Side-chain swaps in a nanobody against an archaeal YkgJ family protein

A loop glutamate, cradled by the binder's CDR1 and CDR2, marks this site on the target, a YkgJ family cysteine cluster protein from Archaea. All structures and binding effects here come from computation, with none measured.

Target: MKCSRCGLCCHNTEMLLSSGDIARLEALGYNREDFMVTTVEGFHQLRNINGKCFFYNGGCSVYSSRPEGCSYYPIVLNFDRKSCLVDKECPNHHTVTKREIREKCKKLKALYREILKEVLNGHFQKYQKSVV

Starting nanobody: EVQLVESGGGLVQPGGSLTLSCAASGFISELRRWAWYRQAPGKKRELVAGITFRGITKYMDSVKGRFTISRDNAKNSVYLQMNSLRAEDTAVYYCATRSLFFGGKRGSPGPDLWGQGTLVTVSS

Backbone model:
Amino acid sequence: MKCSRCGLCCHNTEMLLSSGDIARLEALGYNREDFMVTTVEGFHQLRNINGKCFFYNGGCSVYSSRPEGCSYYPIVLNFDRKSCLVDKECPNHHTVTKREIREKCKKLKALYREILKEVLNGHFQKYQKSVV
Amino acid sequence: EVQLVESGGGLVQPGGSLTLSCAASGFISELRRWAWYRQAPGKKRELVAGITFRGITKYMDSVKGRFTISRDNAKNSVYLQMNSLRAEDTAVYYCATRSLFFGGKRGSPGPDLWGQGTLVTVSS
């Protein structure tokens, strides 16, 4: 995938953060209270300010250290179908290869399994059928 | 393709009660958020009630205390108990749910799966 760094994926993002993502961004000097919100369900999510990600400044200001899920975009996981697809809202979606989809889909599934485990606080097996 | 099927609409007198039901026709993740929307003639569709997978509920102000949203994951179903109905509650009611996409799908709007709607008419 060839990213032109257009920043469109930073508008109204619902990107979930792992504990590792949060720690990495804090190591850059950011306070978690500034860059994330916690949903009522317990998910940690990038904060939007006026419809744009906290890190948006004409593009992603932390591109090299961006949340892991952001590094896989435009490949996204449809949890209901337990399959990945390419988000056509990305202007460069045509540059994604089938090999990239297979490789990044495995990583996406692993990432979101970890995030769900963190949020469900050890009740993972109760929701195991809903996890990819 | 999973379909949402509403039932329970009809004609009811002011002050009456109705229970709306919504069932999914196939597998749907327990982690989805569910909602009931309504649309009266000539008006925009509006959120009536919502419920998360942890059972946390949200209601529009005009229905608080009269309407109750609930869900039954074993039956893939969502309900709206409507009590003390008023003429202004007359509308087509839609159940809706939102796909769970991970990876920051841009333009993840509100609900992406909608029922066909069920008409509720409150009239004497």

Numbering runs sequentially along each chain rather than by an antibody scheme. The glutamate is target Glu41. CDR1 also meets target Phe79 and Asp80, while CDR3 reaches target Glu14.

1. What does Gly107Ala do at a CDR3 position with no steady target contact? Predicted affinity rises, and this design becomes the running best. Alanine finds no steady partner either, but binder Phe27 gains contact with target Lys82, and binder Phe53 a backbone hydrogen bond to target Tyr127. The effect is probably indirect, perhaps through reduced loop flexibility.

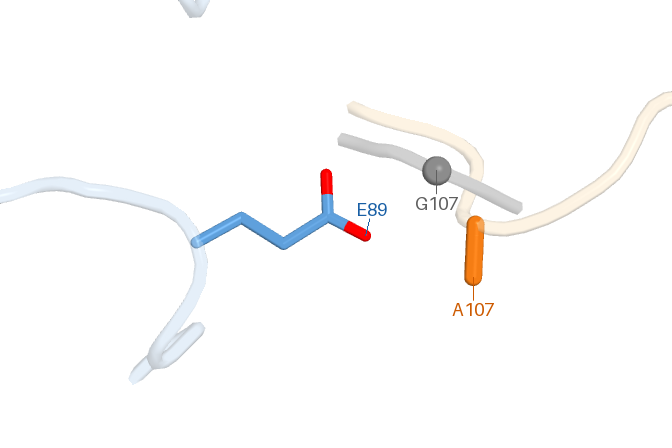
Gly107Ala near target Glu89, with the old side chain gray, the new one orange and target residues blue. Dashes in these pictures mark polar contacts in a single prediction; the discussion ignores those that don't recur across predictions.

2. CDR1's Leu31 rests against target Leu116, Tyr127 and Ser130, so how does Leu31Tyr fare? Predicted affinity falls. The design has no reliable pose, but a larger, polar-tipped ring may fit this helical surface less well than leucine.

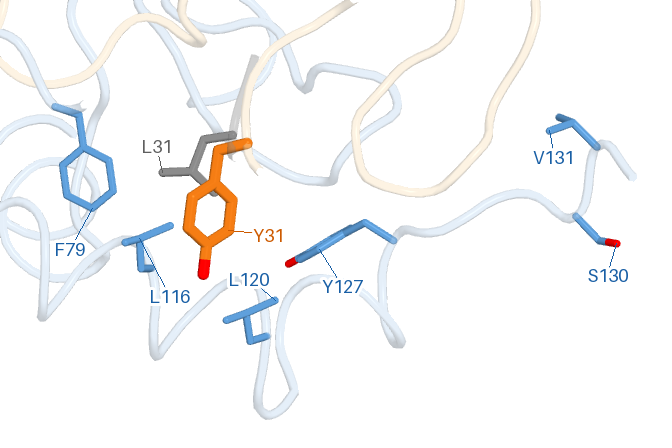
Leu31Tyr among target Phe79, Leu116, Tyr127 and Ser130.

3. Binder Ile28 grazes target Asp80, binder Phe53 lies against target Glu41, Phe43, Leu120 and Tyr127, and binder Gly103 brushes target Met15. What follows from Ile28Tyr/Phe53Val/Gly103Asn? Predicted affinity falls, and the pose is uncertain. Valine probably cannot span the patch that phenylalanine covers, though no swap is isolated.

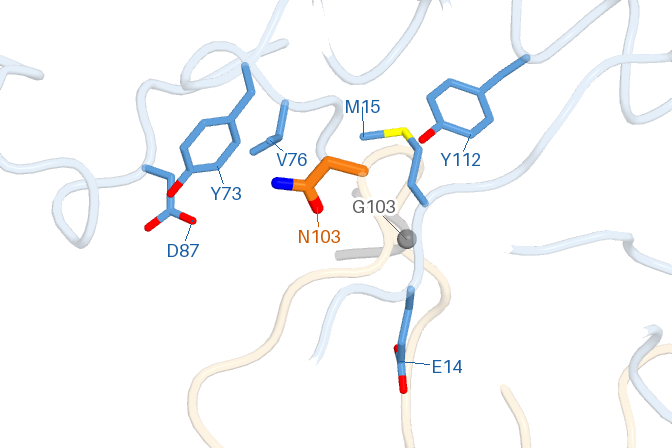
Gly103Asn, laid onto the earlier pose, near target Glu14, Met15 and Tyr112.

4. What happens with Arg54Tyr, where the CDR2 arginine leans on target Glu41 and hydrogen-bonds to the backbone of target Val119? Predicted affinity holds about level, and the running best stays. Tyrosine keeps the Glu41 contact without the hydrogen bond, suggesting that this bond is dispensable.

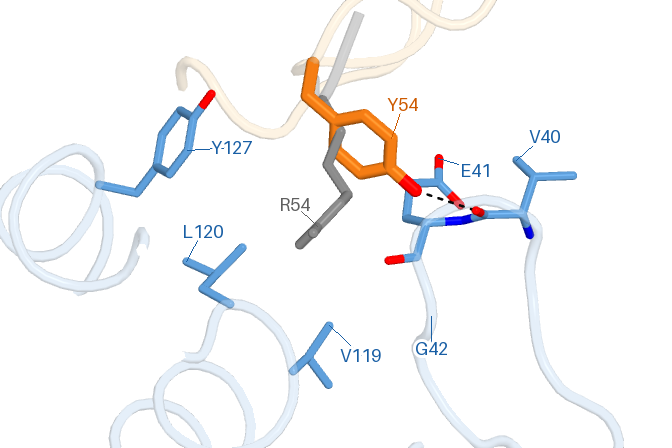
Arg54Tyr beside target Glu41, Val119 and Tyr127.

5. How does Ile28His/Phe101Trp compare, when the isoleucine skims target Asp80 and the CDR3 phenylalanine sits on target Asn78? There is a fall in predicted affinity. With no dependable pose, contacts cannot explain it or separate the two swaps.

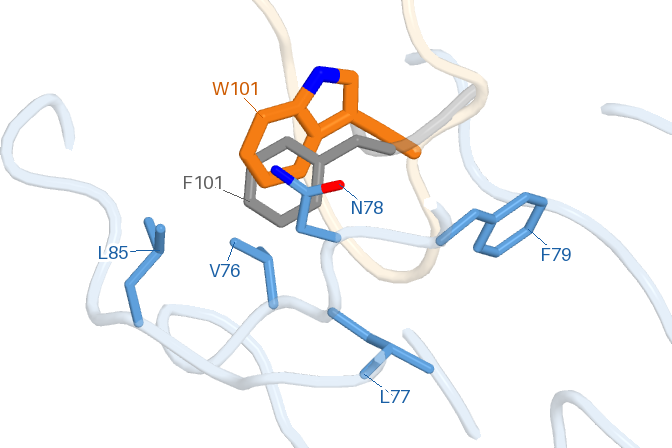
Phe101Trp near target Asn78, Phe79 and Leu85.

6. Binder Ser29 nestles against target Phe79 and Asp80, binder Phe53 covers the patch around target Phe43, and binder Arg106 touches target Asn12. Where does Ser29Leu/Phe53Val/Arg106His lead? Predicted affinity falls steeply, and no clear pose emerges. All three CDRs change at once, so crowding at 29 and lost packing at 53 are only possibilities.

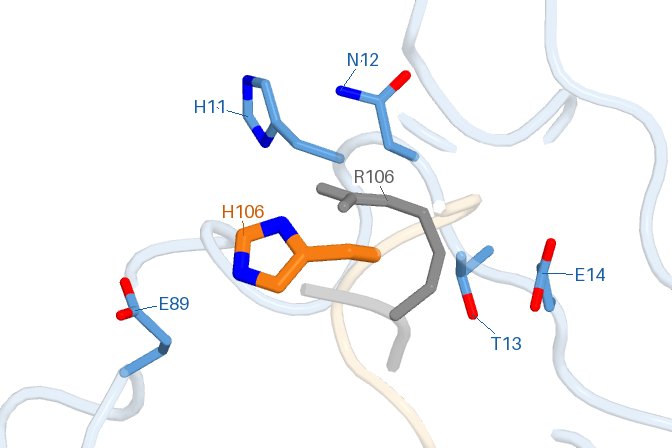
Arg106His near target Asn12, Glu14 and Glu89.

7. What about Ser29Lys alone, given the serine's backbone hydrogen bond to acidic target Asp80? The fall in predicted affinity is large. No trustworthy pose is available, but a long side chain may keep the backbone from approaching Asp80, outweighing any attraction between the charges.

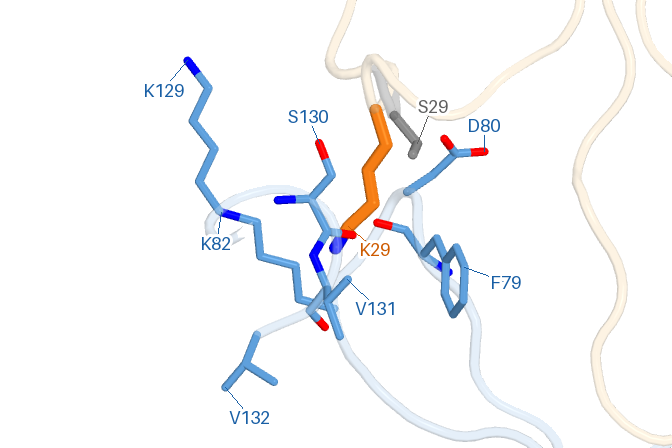
Ser29Lys, laid onto the earlier pose, near target Phe79, Asp80 and Lys82.

8. Binder Arg33 forms a salt bridge with target Glu41, and binder Arg106 rests on target Asn12. What comes of Arg33His/Arg106Ala? Predicted affinity falls, with the pose unresolved. Histidine, shorter and mostly neutral, would probably pair poorly with glutamate, although either swap could be responsible.

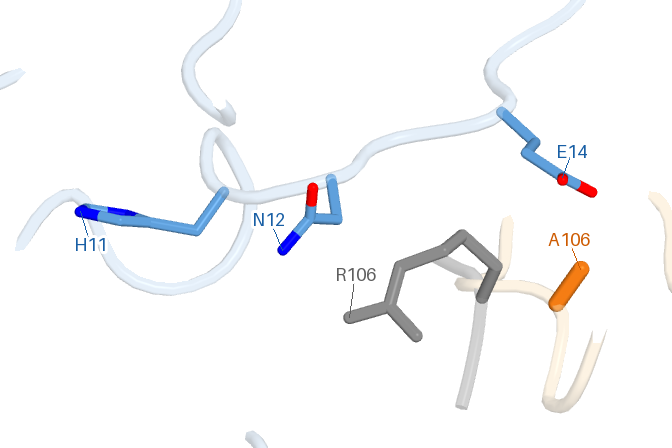
Arg106Ala beside target His11, Asn12 and Glu14.

9. How does Arg54Leu fare in place of the arginine that meets target Glu41 and Val119? Predicted affinity is essentially unchanged, so the running best stands. Leucine contacts target Glu41 and His123. Elsewhere, binder Lys105 gains a hydrogen bond to target Leu8 while binder Phe53 loses target Tyr127, changes that may cancel.

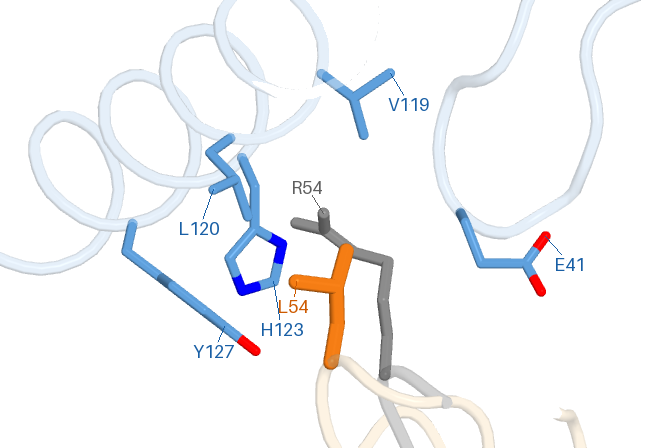
Arg54Leu among target Glu41, Val119 and His123.

10. What does Phe101Pro/Ser108Asp bring, where the phenylalanine touches target Asn78 and the serine has no steady partner? Predicted affinity rises, and both swaps enter the running best. Proline settles on target Leu16, aspartate makes no lasting contact, and binder Ile56 meets target Val40. Loop shape or charge could contribute, but neither swap can be credited alone.

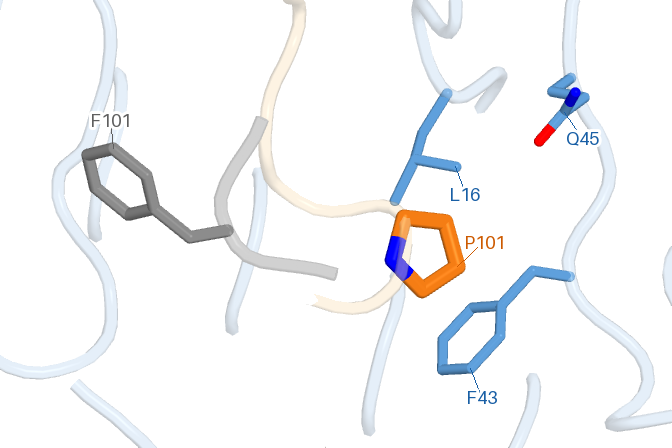
Phe101Pro near target Leu16, Phe43 and Gln45, with the old binder laid onto the new pose.

11. Binder Ser29 hydrogen-bonds to target Asp80, binder Ile56 lies on target Val40, and binder Arg106 now only grazes target Asn12. What is the effect of Ser29Arg/Ile56Val/Arg106Gly? Predicted affinity falls sharply. The pose shifts, the new residues make only glancing contacts, and binder Phe53 leaves target Leu120 and Tyr127. Bulk at 29 is a plausible cause, given design 7.

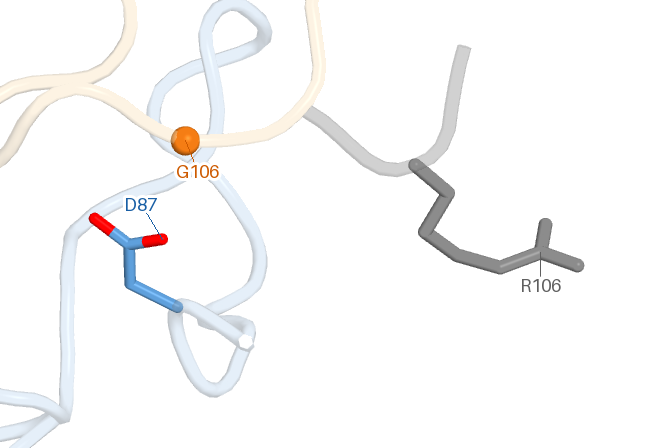
Arg106Gly near target Asp87, with the old binder laid onto the new pose.

12. What does Arg54Leu do in the present running best, whose arginine hydrogen-bonds to the backbones of target Glu41 and Val119? Predicted affinity rises, and the swap is kept. Leucine stays against Glu41, binder Ser29 adds packing with target Asp80, and binder Lys105 engages target Leu8. Since the same swap is neutral in design 9, its benefit seems to depend on the rest of the binder.

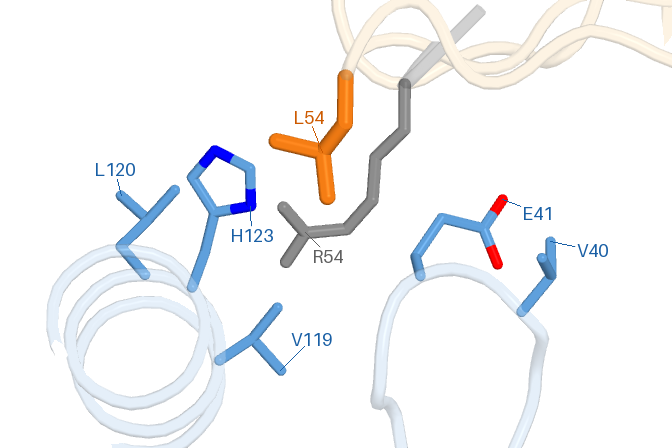
Arg54Leu among target Val40, Glu41 and Val119.

13. Binder Arg32 makes a salt bridge with target Asp80, binder Pro101 touches target Glu14 and Leu16, and binder Gly103 has a backbone hydrogen bond to target Tyr112. How does Arg32His/Pro101Phe/Gly103Ser turn out? Predicted affinity falls a long way. Phenylalanine and serine both find partners, including Tyr112, but histidine merely brushes target Phe79, and binder Ser29 loses Phe79 and Asp80. Loosening CDR1 may cost more than CDR3 recovers.

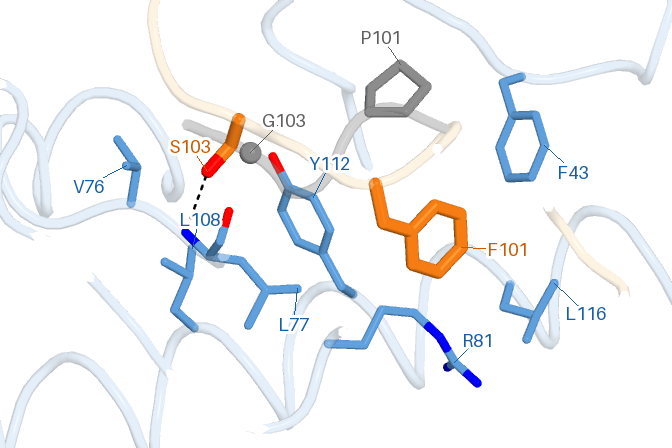
Pro101Phe/Gly103Ser near target Phe43, Leu77 and Tyr112, with the old binder laid onto the new pose.

14. Binder Pro101 sits on target Glu14 and Leu16, and binder Ala107 skims target Asn12. Binder Lys105 lies along target Leu8, Cys9 and His11 and pairs with target Glu89. What results from Pro101Phe/Lys105Pro/Ala107Ser? Predicted affinity rises, and all three carry forward. Phenylalanine meets target Phe79, proline rests on target Cys9 and Tyr73, and serine still only skims Asn12. Binder Gly103 gains a backbone-to-backbone hydrogen bond with target Glu14, so a reseated CDR3 may repay the lost salt bridge.

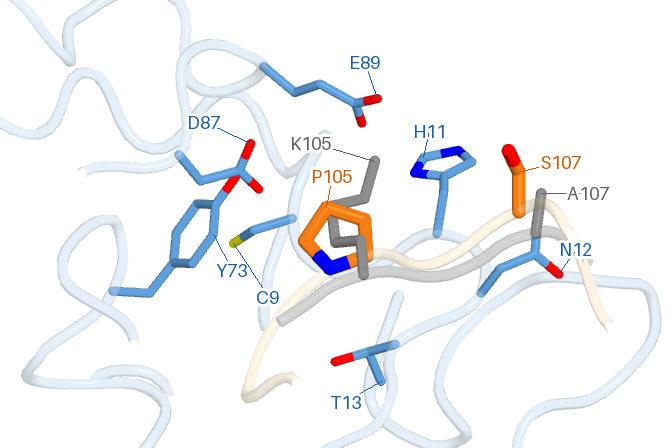
Lys105Pro/Ala107Ser among target Cys9, Asn12, Tyr73 and Glu89.

15. What does Arg33His do by itself, at the salt bridge to target Glu41? Predicted affinity falls. Histidine scarcely reaches Glu41, and binder Leu100 loses contact with it too, suggesting that arginine's length and charge matter here.

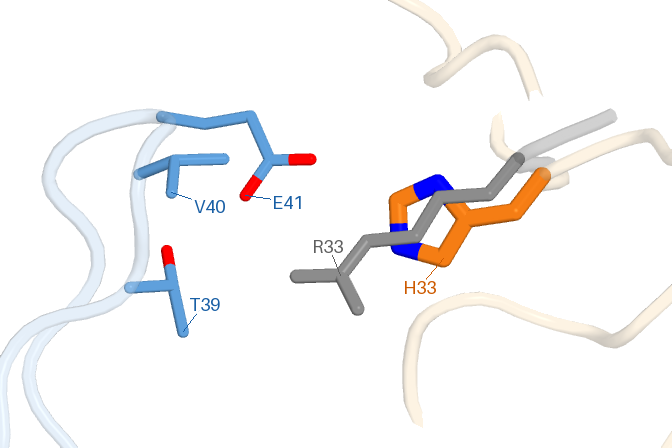
Arg33His beside target Thr39, Val40 and Glu41.

16. Binder Glu30 brushes target Tyr127 and Ser130, binder Phe101 lies on target Phe79, and binder Ser107 grazes target Asn12. How does Glu30Met/Phe101Met/Ser107Met compare? Predicted affinity falls heavily. In a shifted pose, binder Met30 has no steady partner, Met101 meets target Val76, Asn78 and Leu85, and Met107 meets target Glu14, Leu16 and Phe43. Binder Arg98 loses its salt bridge to Glu14, so the new packing may displace more valuable interactions.

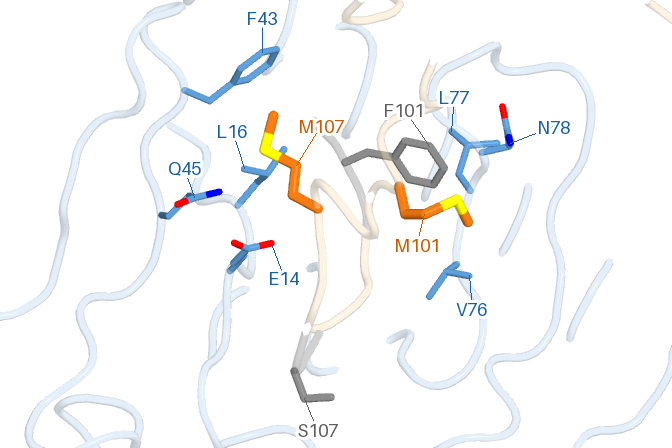
Phe101Met/Ser107Met among target Glu14, Leu16, Phe43 and Asn78.

17. What happens with Phe101Pro alone, replacing the ring that rests on target Phe79? Predicted affinity falls. Proline returns to target Glu14 and Leu16, while binder Leu100 loses target Glu41 and binder Phe102 loses target Asp87. Phenylalanine apparently suits this version of CDR3, and the gain in design 10 may reflect Ser108Asp or the different loop.

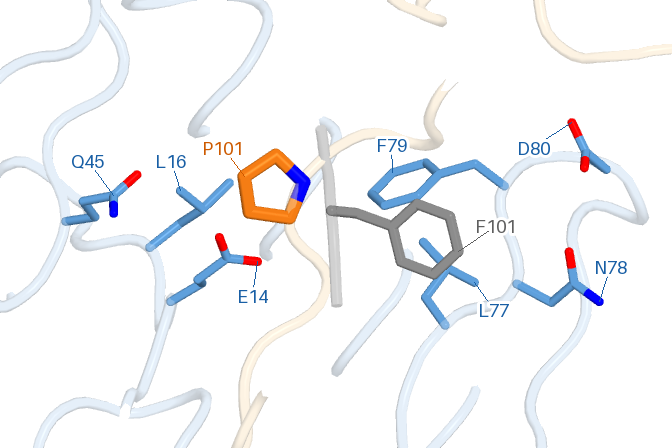
Phe101Pro near target Glu14, Leu16 and Phe79.

Design 14 is the best overall, with predicted affinity far above the start and a confidently modelled interface. Its net swaps are Arg54Leu/Lys105Pro/Gly107Ser/Ser108Asp.

Final nanobody: EVQLVESGGGLVQPGGSLTLSCAASGFISELRRWAWYRQAPGKKRELVAGITFLGITKYMDSVKGRFTISRDNAKNSVYLQMNSLRAEDTAVYYCATRSLFFGGPRSDPGPDLWGQGTLVTVSS

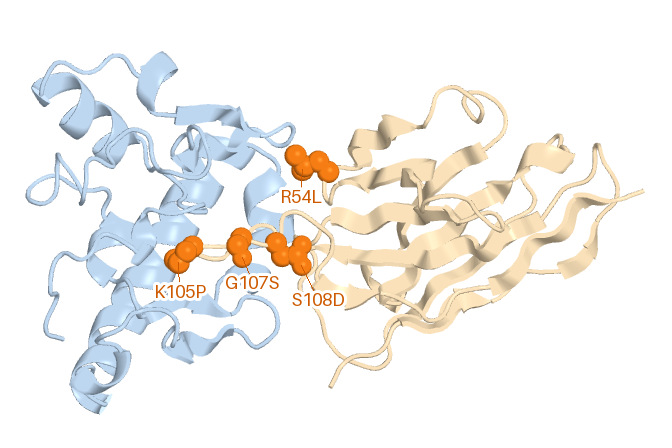
The whole final complex, target pale blue and binder pale orange, with side chains that differ from the start as orange spheres.

The predictions favor a binder that meets the target's acidic loop residues with arginines: Arg32 for target Asp80, Arg33 for target Glu41, and Arg98 and Arg106 for target Glu14. Only Arg33 is tested alone. They also favor well-fitted hydrophobic side chains, with binder Leu31 against target Phe79 and Leu116, and binder Phe53 across target Phe43, Leu120 and Tyr127. Binder position 29 does best small, with its backbone bonded to Asp80, while 54 is tolerant and can benefit from leucine.

The favored CDR3 sets Phe101 on target Phe79 and Pro105 on target Cys9 and Tyr73, with its Gly103 and Gly104 bonded to the backbone of Glu14. The predictions argue against long side chains at binder position 29, tyrosine at 31, histidine at 33 and, in this loop, proline at 101. Less firmly, because they appear only alongside other swaps, histidine at 32, valine at 53, replacements for Gly103 and methionine at 107 are also disfavored.